Client: The target is UPF0122 protein DCR62_05325, from the Terrabacteria group.

Target sequence: MMNQNLEKKNHYNILYSYYQDLLTEKQKEVFENYYFEDYSLSEISLALKVSRNAIWDLLKKVERNLDNYENKLHLYQKNINLNKQLDLLKKYVNPEGLKIIEKIKEME

Starting minibinder: PPFVLTAEEIRILRRRKGSRRFIRLLRRLLERLSDSDSPVVQAAIGLIRYYVNEIDAADDADDALRRAA

This is the structural model for those sequences.
């Protein structure tokens, strides 16, 4: 059973994988320190010489931006739908088609 | 909301997905399945073709903006 913090991290890590290039360099740096490296707000604050409150506000803005991008562009939802169709097609293709499906899924 | 992207967003998404190779593989898959008489396969082909066309439309818009700039 996943706890709420683990579910939140998974959600934003997925959206970050789709939308990170739409974020500023500072937004990416703070997000990665917090979500990838598990640094505390205090540790990020010291490293970047910015207050804890500013780090927290920036993280909330990044999270809101990621949710807004998905609400407008639906890249994650479209990927889910594509993978469902590819999985259905596995039952109907020859070995060459299976190789193509496998290569497509590797790129995701 | 309308599915209109800025030129910058289109360029970023294209680079992010490796969209040219990814779309080429999807097109190869569609070509191999186009003659199937299975209703399930034809429905899946339709959905994948729609997806491919949305990516191509975004790429065409980006190319037009680059030439205009």
């Amino acid at each position: 059973m996943m706890n709420q913090n683990l579910e939140k991290k998974n959600h934003y890590n997925i959206l970050y994988s789709y939308y990170q290039d739409l974020l500023t360099e500072k937004q990416k740096e703070v997000f990665e320190n917090y979500y990838f490296e598990d640094y505390s707000l205090s540790e990020i604050s010291l490293a970047l010489k910015v207050s804890r409150n500013a780090i927290w506000d920036l993280l909330k803005k990044v999270e809101r931006n990621l949710d807004n991008y998905e609400n407008k562009l639906h890249l994650y939802q479209k990927n889910i739908n594509l993978n469902k169709q590819l999985d259905l097609l596995k039952k109907y293709v020859n070995p060459e088609g299976l190789k193509i499906i496998e290569k497509i899924k590797e790129m995701e | 909301p309308p599915f209109v992207l800025t030129a910058e967003e289109i360029r970023i998404l294209r680079r992010r997905k490796g969209s040219r190779r990814f779309i080429r593989l999807l097109r190869r898959l569609l070509e191999r399945l186009s003659d199937s008489d299975s209703p399930v396969v034809q429905a899946a082909i339709g959905l994948i073709r729609y997806y491919v066309n949305e990516i191509d439309a975004a790429d065409d818009a980006d190319d037009a903006l680059r030439r205009a700039a």

Consultant: None of these binders has been made or tested, so every structure and binding effect is a prediction.

Client: Would changing the binder's Val41 to Ala make a stronger or a weaker candidate?

Consultant: Weaker, the predictions suggest. Val41, in helix 3, rests against the target's Leu89 and Tyr92. Alanine probably leaves that hydrophobic patch underfilled, though the variant has no reliable pose to confirm it. Valine stays.

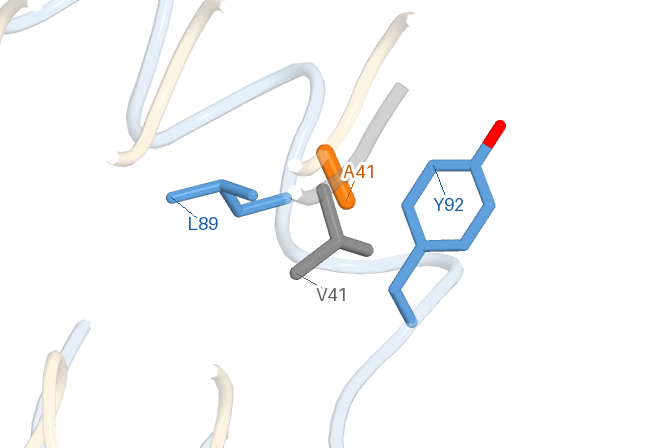
Val41 to Ala near the target's Leu89 and Tyr92, with the old side chain gray, the new one orange and target residues blue. These views use one predicted model apiece and draw its polar contacts as dashes; the discussion ignores those that don't recur across predictions.

Client: True or false: Phe3 to Leu, Ile12 to Gln and Leu25 to Tyr together change binding very little.

Consultant: False; predicted binding deteriorates sharply. In the parent sequence, Phe3 in the opening loop meets the target's Leu73 and Lys78, Ile12 in helix 1 meets its Asp21 and Leu22, and Leu25 in helix 2 meets its Lys103 and Ile104. Altering these hydrophobic side chains leaves no dependable pose, and the blame cannot be divided. All three changes are dropped.

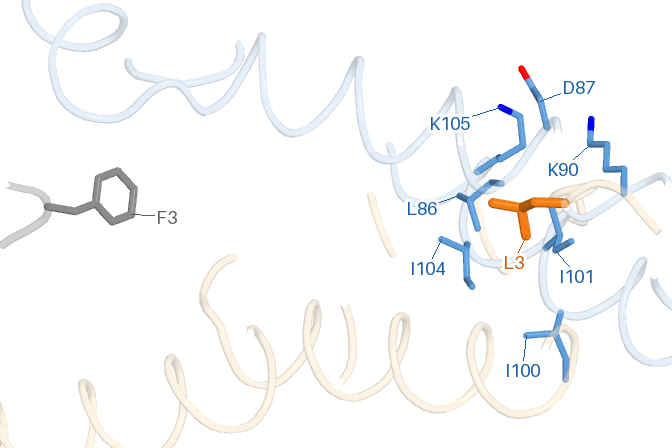
Phe3 to Leu, with the variant laid onto the earlier pose and target residues including Leu86, Ile101 and Ile104 drawn.

Client: Tell me whether Phe22 to Leu affects binding.

Consultant: It seems to: predicted binding improves. This helix 2 residue keeps the target's Ile104 and Met107 but gives up its Leu82, while the binder's Phe3 gains the target's Lys72. A smaller, more flexible side chain may settle better than a ring. This becomes the parent sequence.

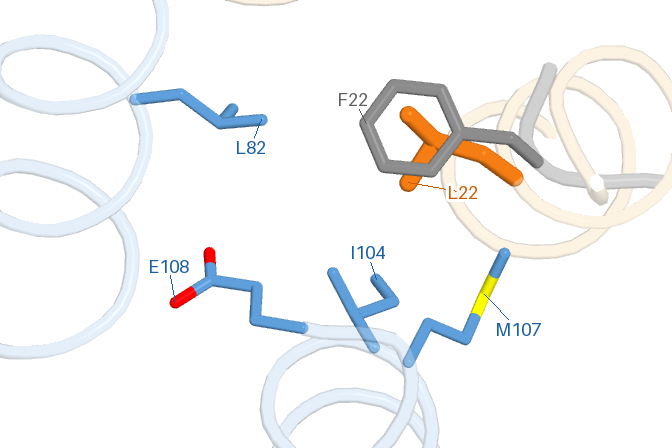
Phe22 to Leu beside the target's Leu82, Ile104 and Met107.

Client: Is Ile12 to Val an upgrade?

Consultant: No, more of a predicted sidegrade. The shorter valine still reaches the target's Asp21 but loses its Leu22, apparently at little cost. Isoleucine stays.

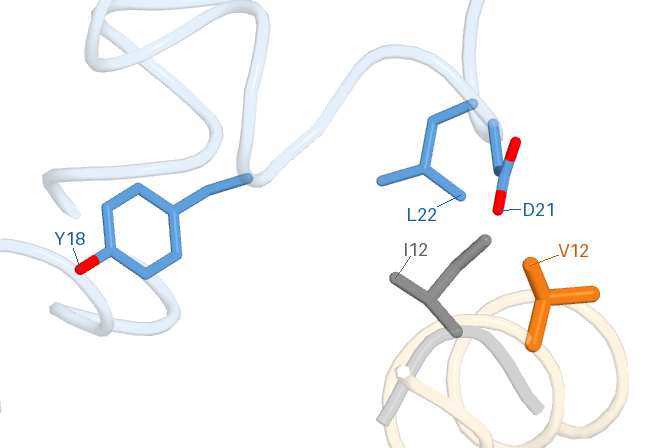
Ile12 to Val beside the target's Tyr18, Asp21 and Leu22.

Client: Would the binder be stronger or weaker with Leu22 to Tyr?

Consultant: Weaker, as modelled. Tyrosine touches the target's Leu82 as well as its Ile104 and Met107, just as phenylalanine does. Both rings trail leucine, so I infer that fit matters more here than reach. Leucine stays.

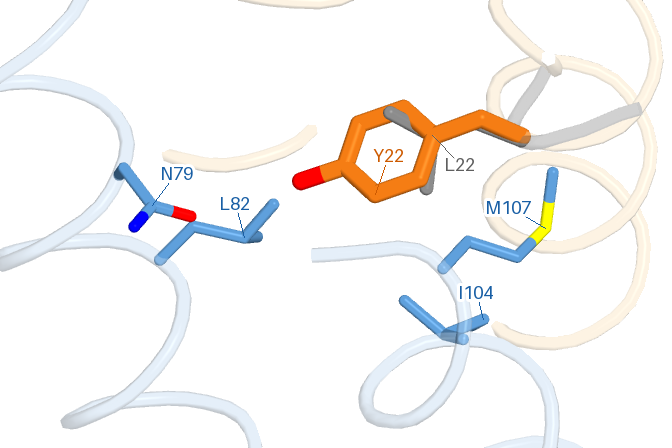
Leu22 to Tyr among the target's Asn79, Leu82, Ile104 and Met107.

Client: True or false: Arg15 to Lys makes little difference.

Consultant: True, by prediction. Neither side chain at this helix 1 position holds a lasting contact with the target, and the positive charge is preserved. The parent sequence stands.

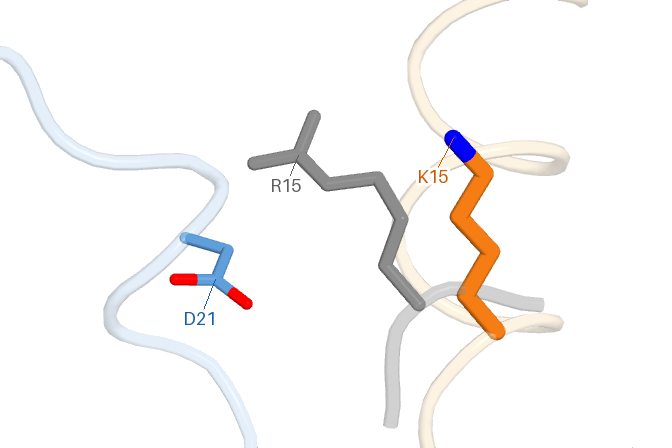
Arg15 to Lys, shown with the target's Asp21.

Client: Tell me whether Arg16 to Lys, Leu25 to Phe and Val40 to Ala together affect binding.

Consultant: They seem to: computed binding weakens greatly. In the parent sequence, Arg16 in helix 1 lies against the target's Tyr18, Leu25 against its Ile100, Lys103 and Ile104, and Val40 in helix 3 against its Leu88 and Tyr92. Phenylalanine could crowd its site and alanine could leave a gap, but no trustworthy pose emerges and no single cause is established. None is kept.

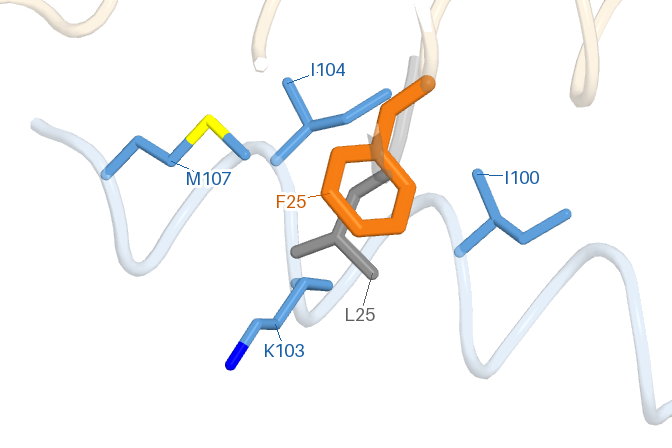
Leu25 to Phe near the target's Ile100, Lys103, Ile104 and Met107.

Client: Is Arg32 to Ala an upgrade?

Consultant: No, the predictions put it about level. Arg32, in helix 2, contacts the target's acidic Glu96. Alanine loses this and only brushes the target's Asn94 and Gly97, while the binder's Leu29 gains that glycine. The Glu96 contact looks dispensable, but arginine stays.

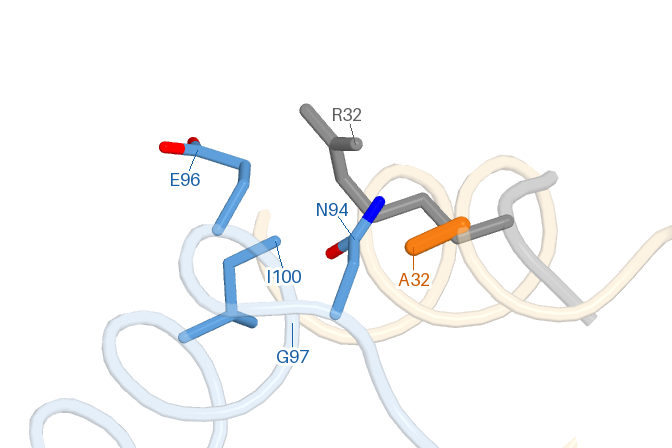
Arg32 to Ala near the target's Asn94, Glu96, Gly97 and Ile100.

Client: Does Glu9 to Asp give a stronger or a weaker candidate?

Consultant: Neither; it is predicted to be equivalent. Both acidic side chains lean from helix 1 onto the target's Leu22, so the extra length seems unimportant. Glutamate stays.

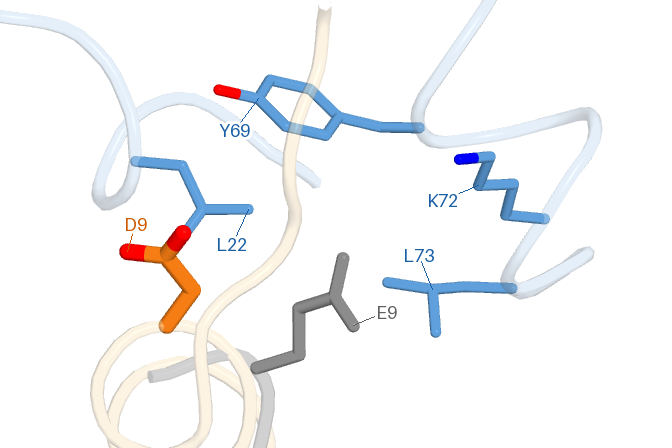
Glu9 to Asp near the target's Leu22, Tyr69, Lys72 and Leu73.

Client: True or false: Arg16 to Lys alone changes binding very little.

Consultant: True, as computed. Arginine rests on the target's Tyr18, whereas lysine merely grazes its Ser17, Tyr18 and Asp21. That tolerance suggests the earlier triple change suffers from Leu25 to Phe, Val40 to Ala or the combination. Arginine stays.

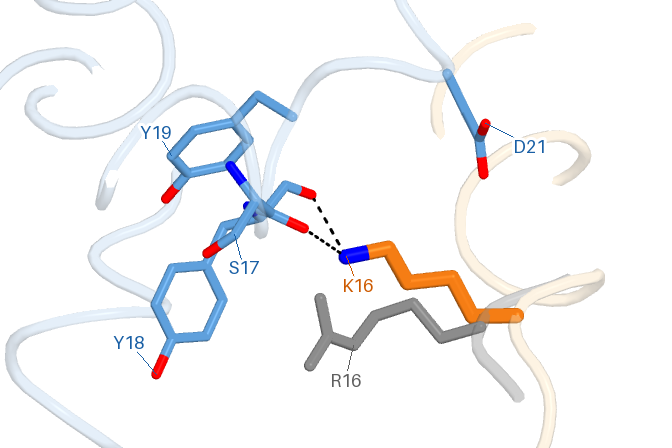
Arg16 to Lys beside the target's Ser17, Tyr18, Tyr19 and Asp21.

Client: Tell me whether Leu47 to Tyr affects binding.

Consultant: It seems to: modelled binding improves. Leucine, in helix 3, reaches only the target's Gln85. Tyrosine lies along its Asn81, Leu82 and Gln85 and hydrogen-bonds to the backbone of its Lys78. A ring tipped with a hydroxyl plausibly suits this partly polar surface. Elsewhere, the binder's Ile10 gains the target's Leu73, while the binder's Ile12 and Leu33 lose the target's Leu22 and Val93, respectively. Tyr47 enters the parent sequence.

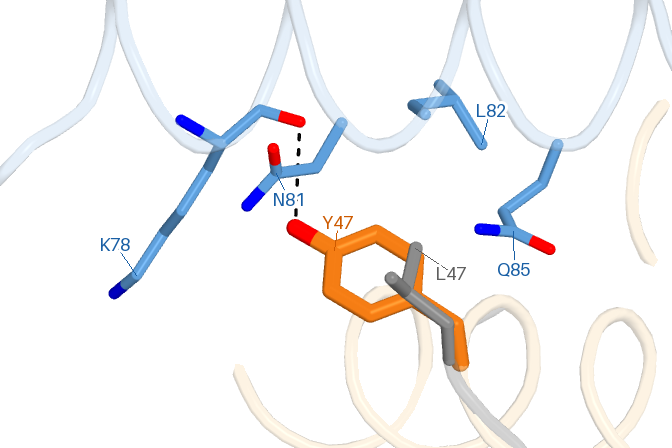
Leu47 to Tyr beside the target's Lys78, Asn81, Leu82 and Gln85.

Client: Are Arg16 to Lys, Leu29 to Glu and Arg32 to Met together an upgrade?

Consultant: No, a large predicted downgrade. Lys16 keeps the target's Tyr18, but Glu29, in helix 2, loses its Ile101, and Met32 forfeits the salt bridge to its Glu96. The binder shifts, and its opening loop leaves the target's Asn68 and Tyr69. I suspect Glu29, which puts a negative charge at a hydrophobic site near the target's Glu96, but that change is not isolated. All three are dropped.

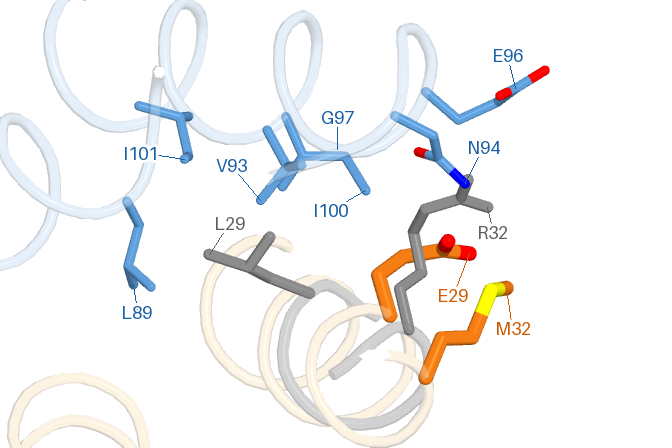
Leu29 to Glu and Arg32 to Met near the target's Asn94, Glu96, Ile100 and Ile101.

Client: With Tyr47 present, would Ile12 to Val be stronger or weaker?

Consultant: Neither; again the predictions are about even. Isoleucine now only skims the target's Asp21, while valine meets its Leu22. The binder's Glu9 gains a salt bridge to the target's Lys72, but the opening loop loses the target's Asn68 and Tyr69. These shifts may offset each other. Isoleucine stays.

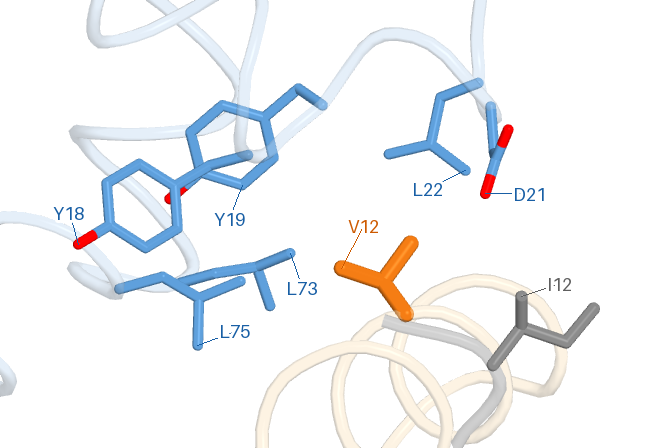
Ile12 to Val near the target's Tyr18, Tyr19, Asp21 and Leu22.

Client: True or false: Leu13 to Ala, Arg28 to His and Val40 to Thr together have little effect.

Consultant: False; predicted binding improves. Ala13, in helix 1, keeps the target's Tyr19 and Leu22 but loses its Leu73. His28, in helix 2, has only slight contact with the target's Ile100, but removes a positive charge near its Lys103, which may ease repulsion. Thr40, similar in shape to valine, touches the target's Leu88 as well as Tyr92. The binder's Tyr50 also gains a hydrogen bond to the target's Lys78. No change can be credited alone, and all three carry forward.

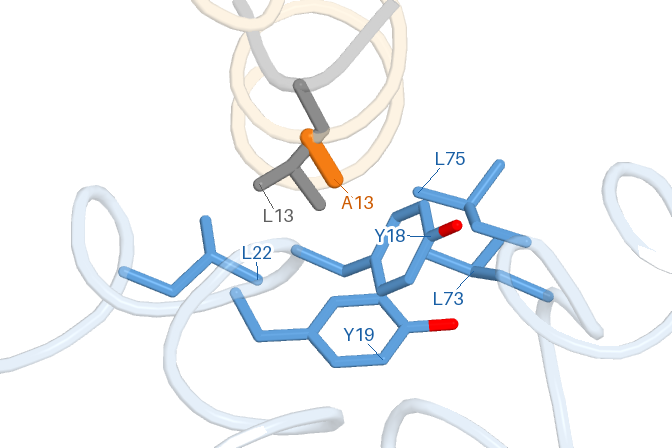
Leu13 to Ala near the target's Tyr19, Leu22, Leu73 and Leu75.

Client: Tell me whether Tyr51 to Trp affects binding.

Consultant: It seems to: binding is predicted to weaken greatly. Tyr51, in helix 3, sits against the target's Lys78 and Leu82. Tryptophan keeps only Lys78. The binder's Leu26 also loses Leu82, and its Tyr50 loses the hydrogen bond to Lys78. The bulkier ring probably unsettles its neighbours. Tyrosine stays.

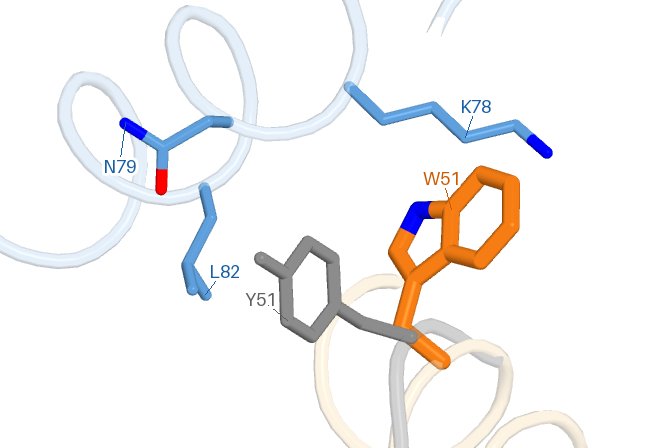
Tyr51 to Trp beside the target's Lys78, Asn79 and Leu82.

Client: Is Lys17 to Met an upgrade?

Consultant: Yes, a predicted upgrade. Lysine, in helix 1, has no stable partner on the target, whereas methionine settles against its Leu75. An uncharged, flexible chain likely suits that hydrophobic spot. Next door, the binder's Arg16 gains the target's Gln20 and a salt bridge to its Asp21. Met17 joins the parent sequence.

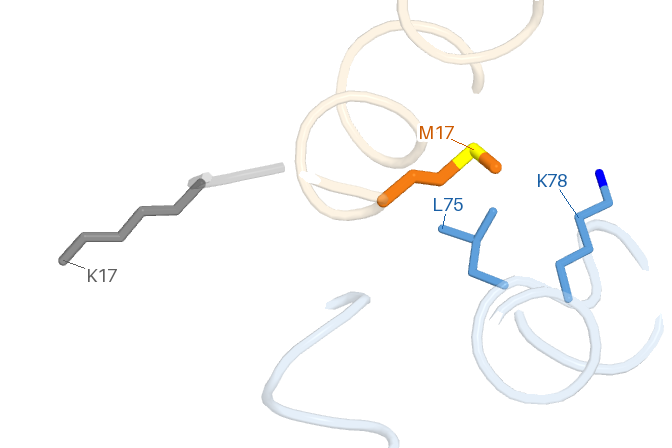
Lys17 to Met near the target's Leu75 and Lys78, with the old binder laid onto the new pose.

Client: Would Val4 to Ser make a stronger or a weaker candidate?

Consultant: Neither; the computed result is about the same. This loop position makes no consistent target contact with either residue, so its polarity seems to matter little. Valine stays.

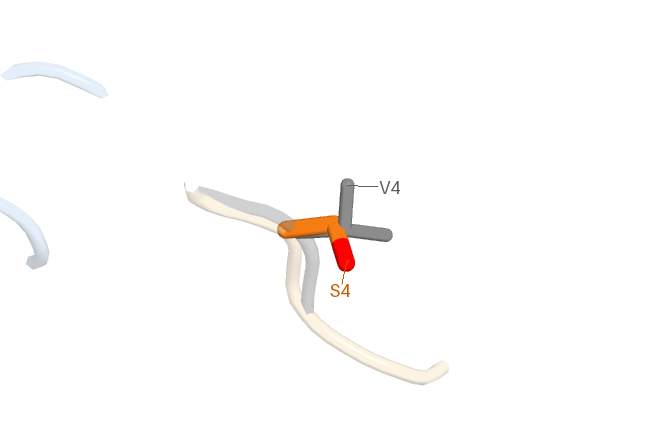
Val4 to Ser, with no target residue close enough to draw.

Client: Which design comes out best overall?

Consultant: The one combining Leu13 to Ala, Lys17 to Met, Phe22 to Leu, Arg28 to His, Val40 to Thr and Leu47 to Tyr. It is predicted to bind far better than the start, with a confidently modelled interface.

Its sequence: PPFVLTAEEIRIARRRMGSRRLIRLLRHLLERLSDSDSPTVQAAIGYIRYYVNEIDAADDADDALRRAA

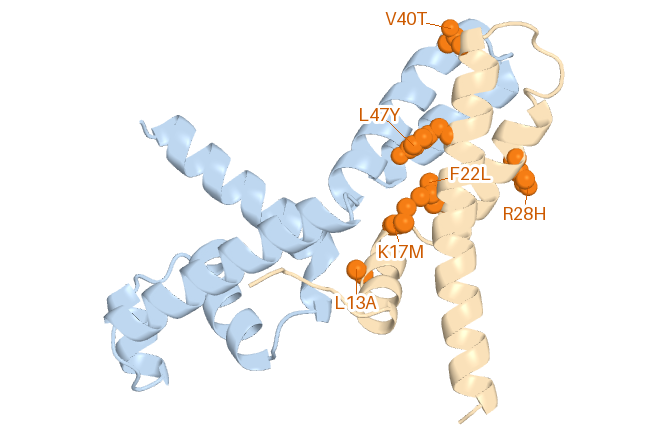
The whole final complex, with the target pale blue, the binder pale orange and side chains that differ from the start as orange spheres.

Client: What does this target want from a binder?

Consultant: The predictions favor mid-sized hydrophobic side chains along its helices. The binder's Leu22, Leu25, Leu26 and Leu29 cover the target's Ile100, Ile101, Ile104 and Met107, while the binder's Val41 sits on the target's Leu89 and Tyr92. Around the target's Lys78 and Leu82, they favor tyrosine at binder positions 47 and 51, with the binder's Tyr50 and Glu54 adding polar contacts to that lysine. The binder's Met17 suits the target's Leu75, its Arg16 pairs with the target's Asp21, and its Phe3 and Leu5 cover the region around the target's Tyr69.

Binder positions 4, 9, 12, 15, 16 and 32 tolerate the single changes tried. The predictions argue against phenylalanine or tyrosine at 22, alanine at 41 and tryptophan at 51. Rings at 25 and a negative charge at 29 also look risky, though that evidence comes only from combined changes.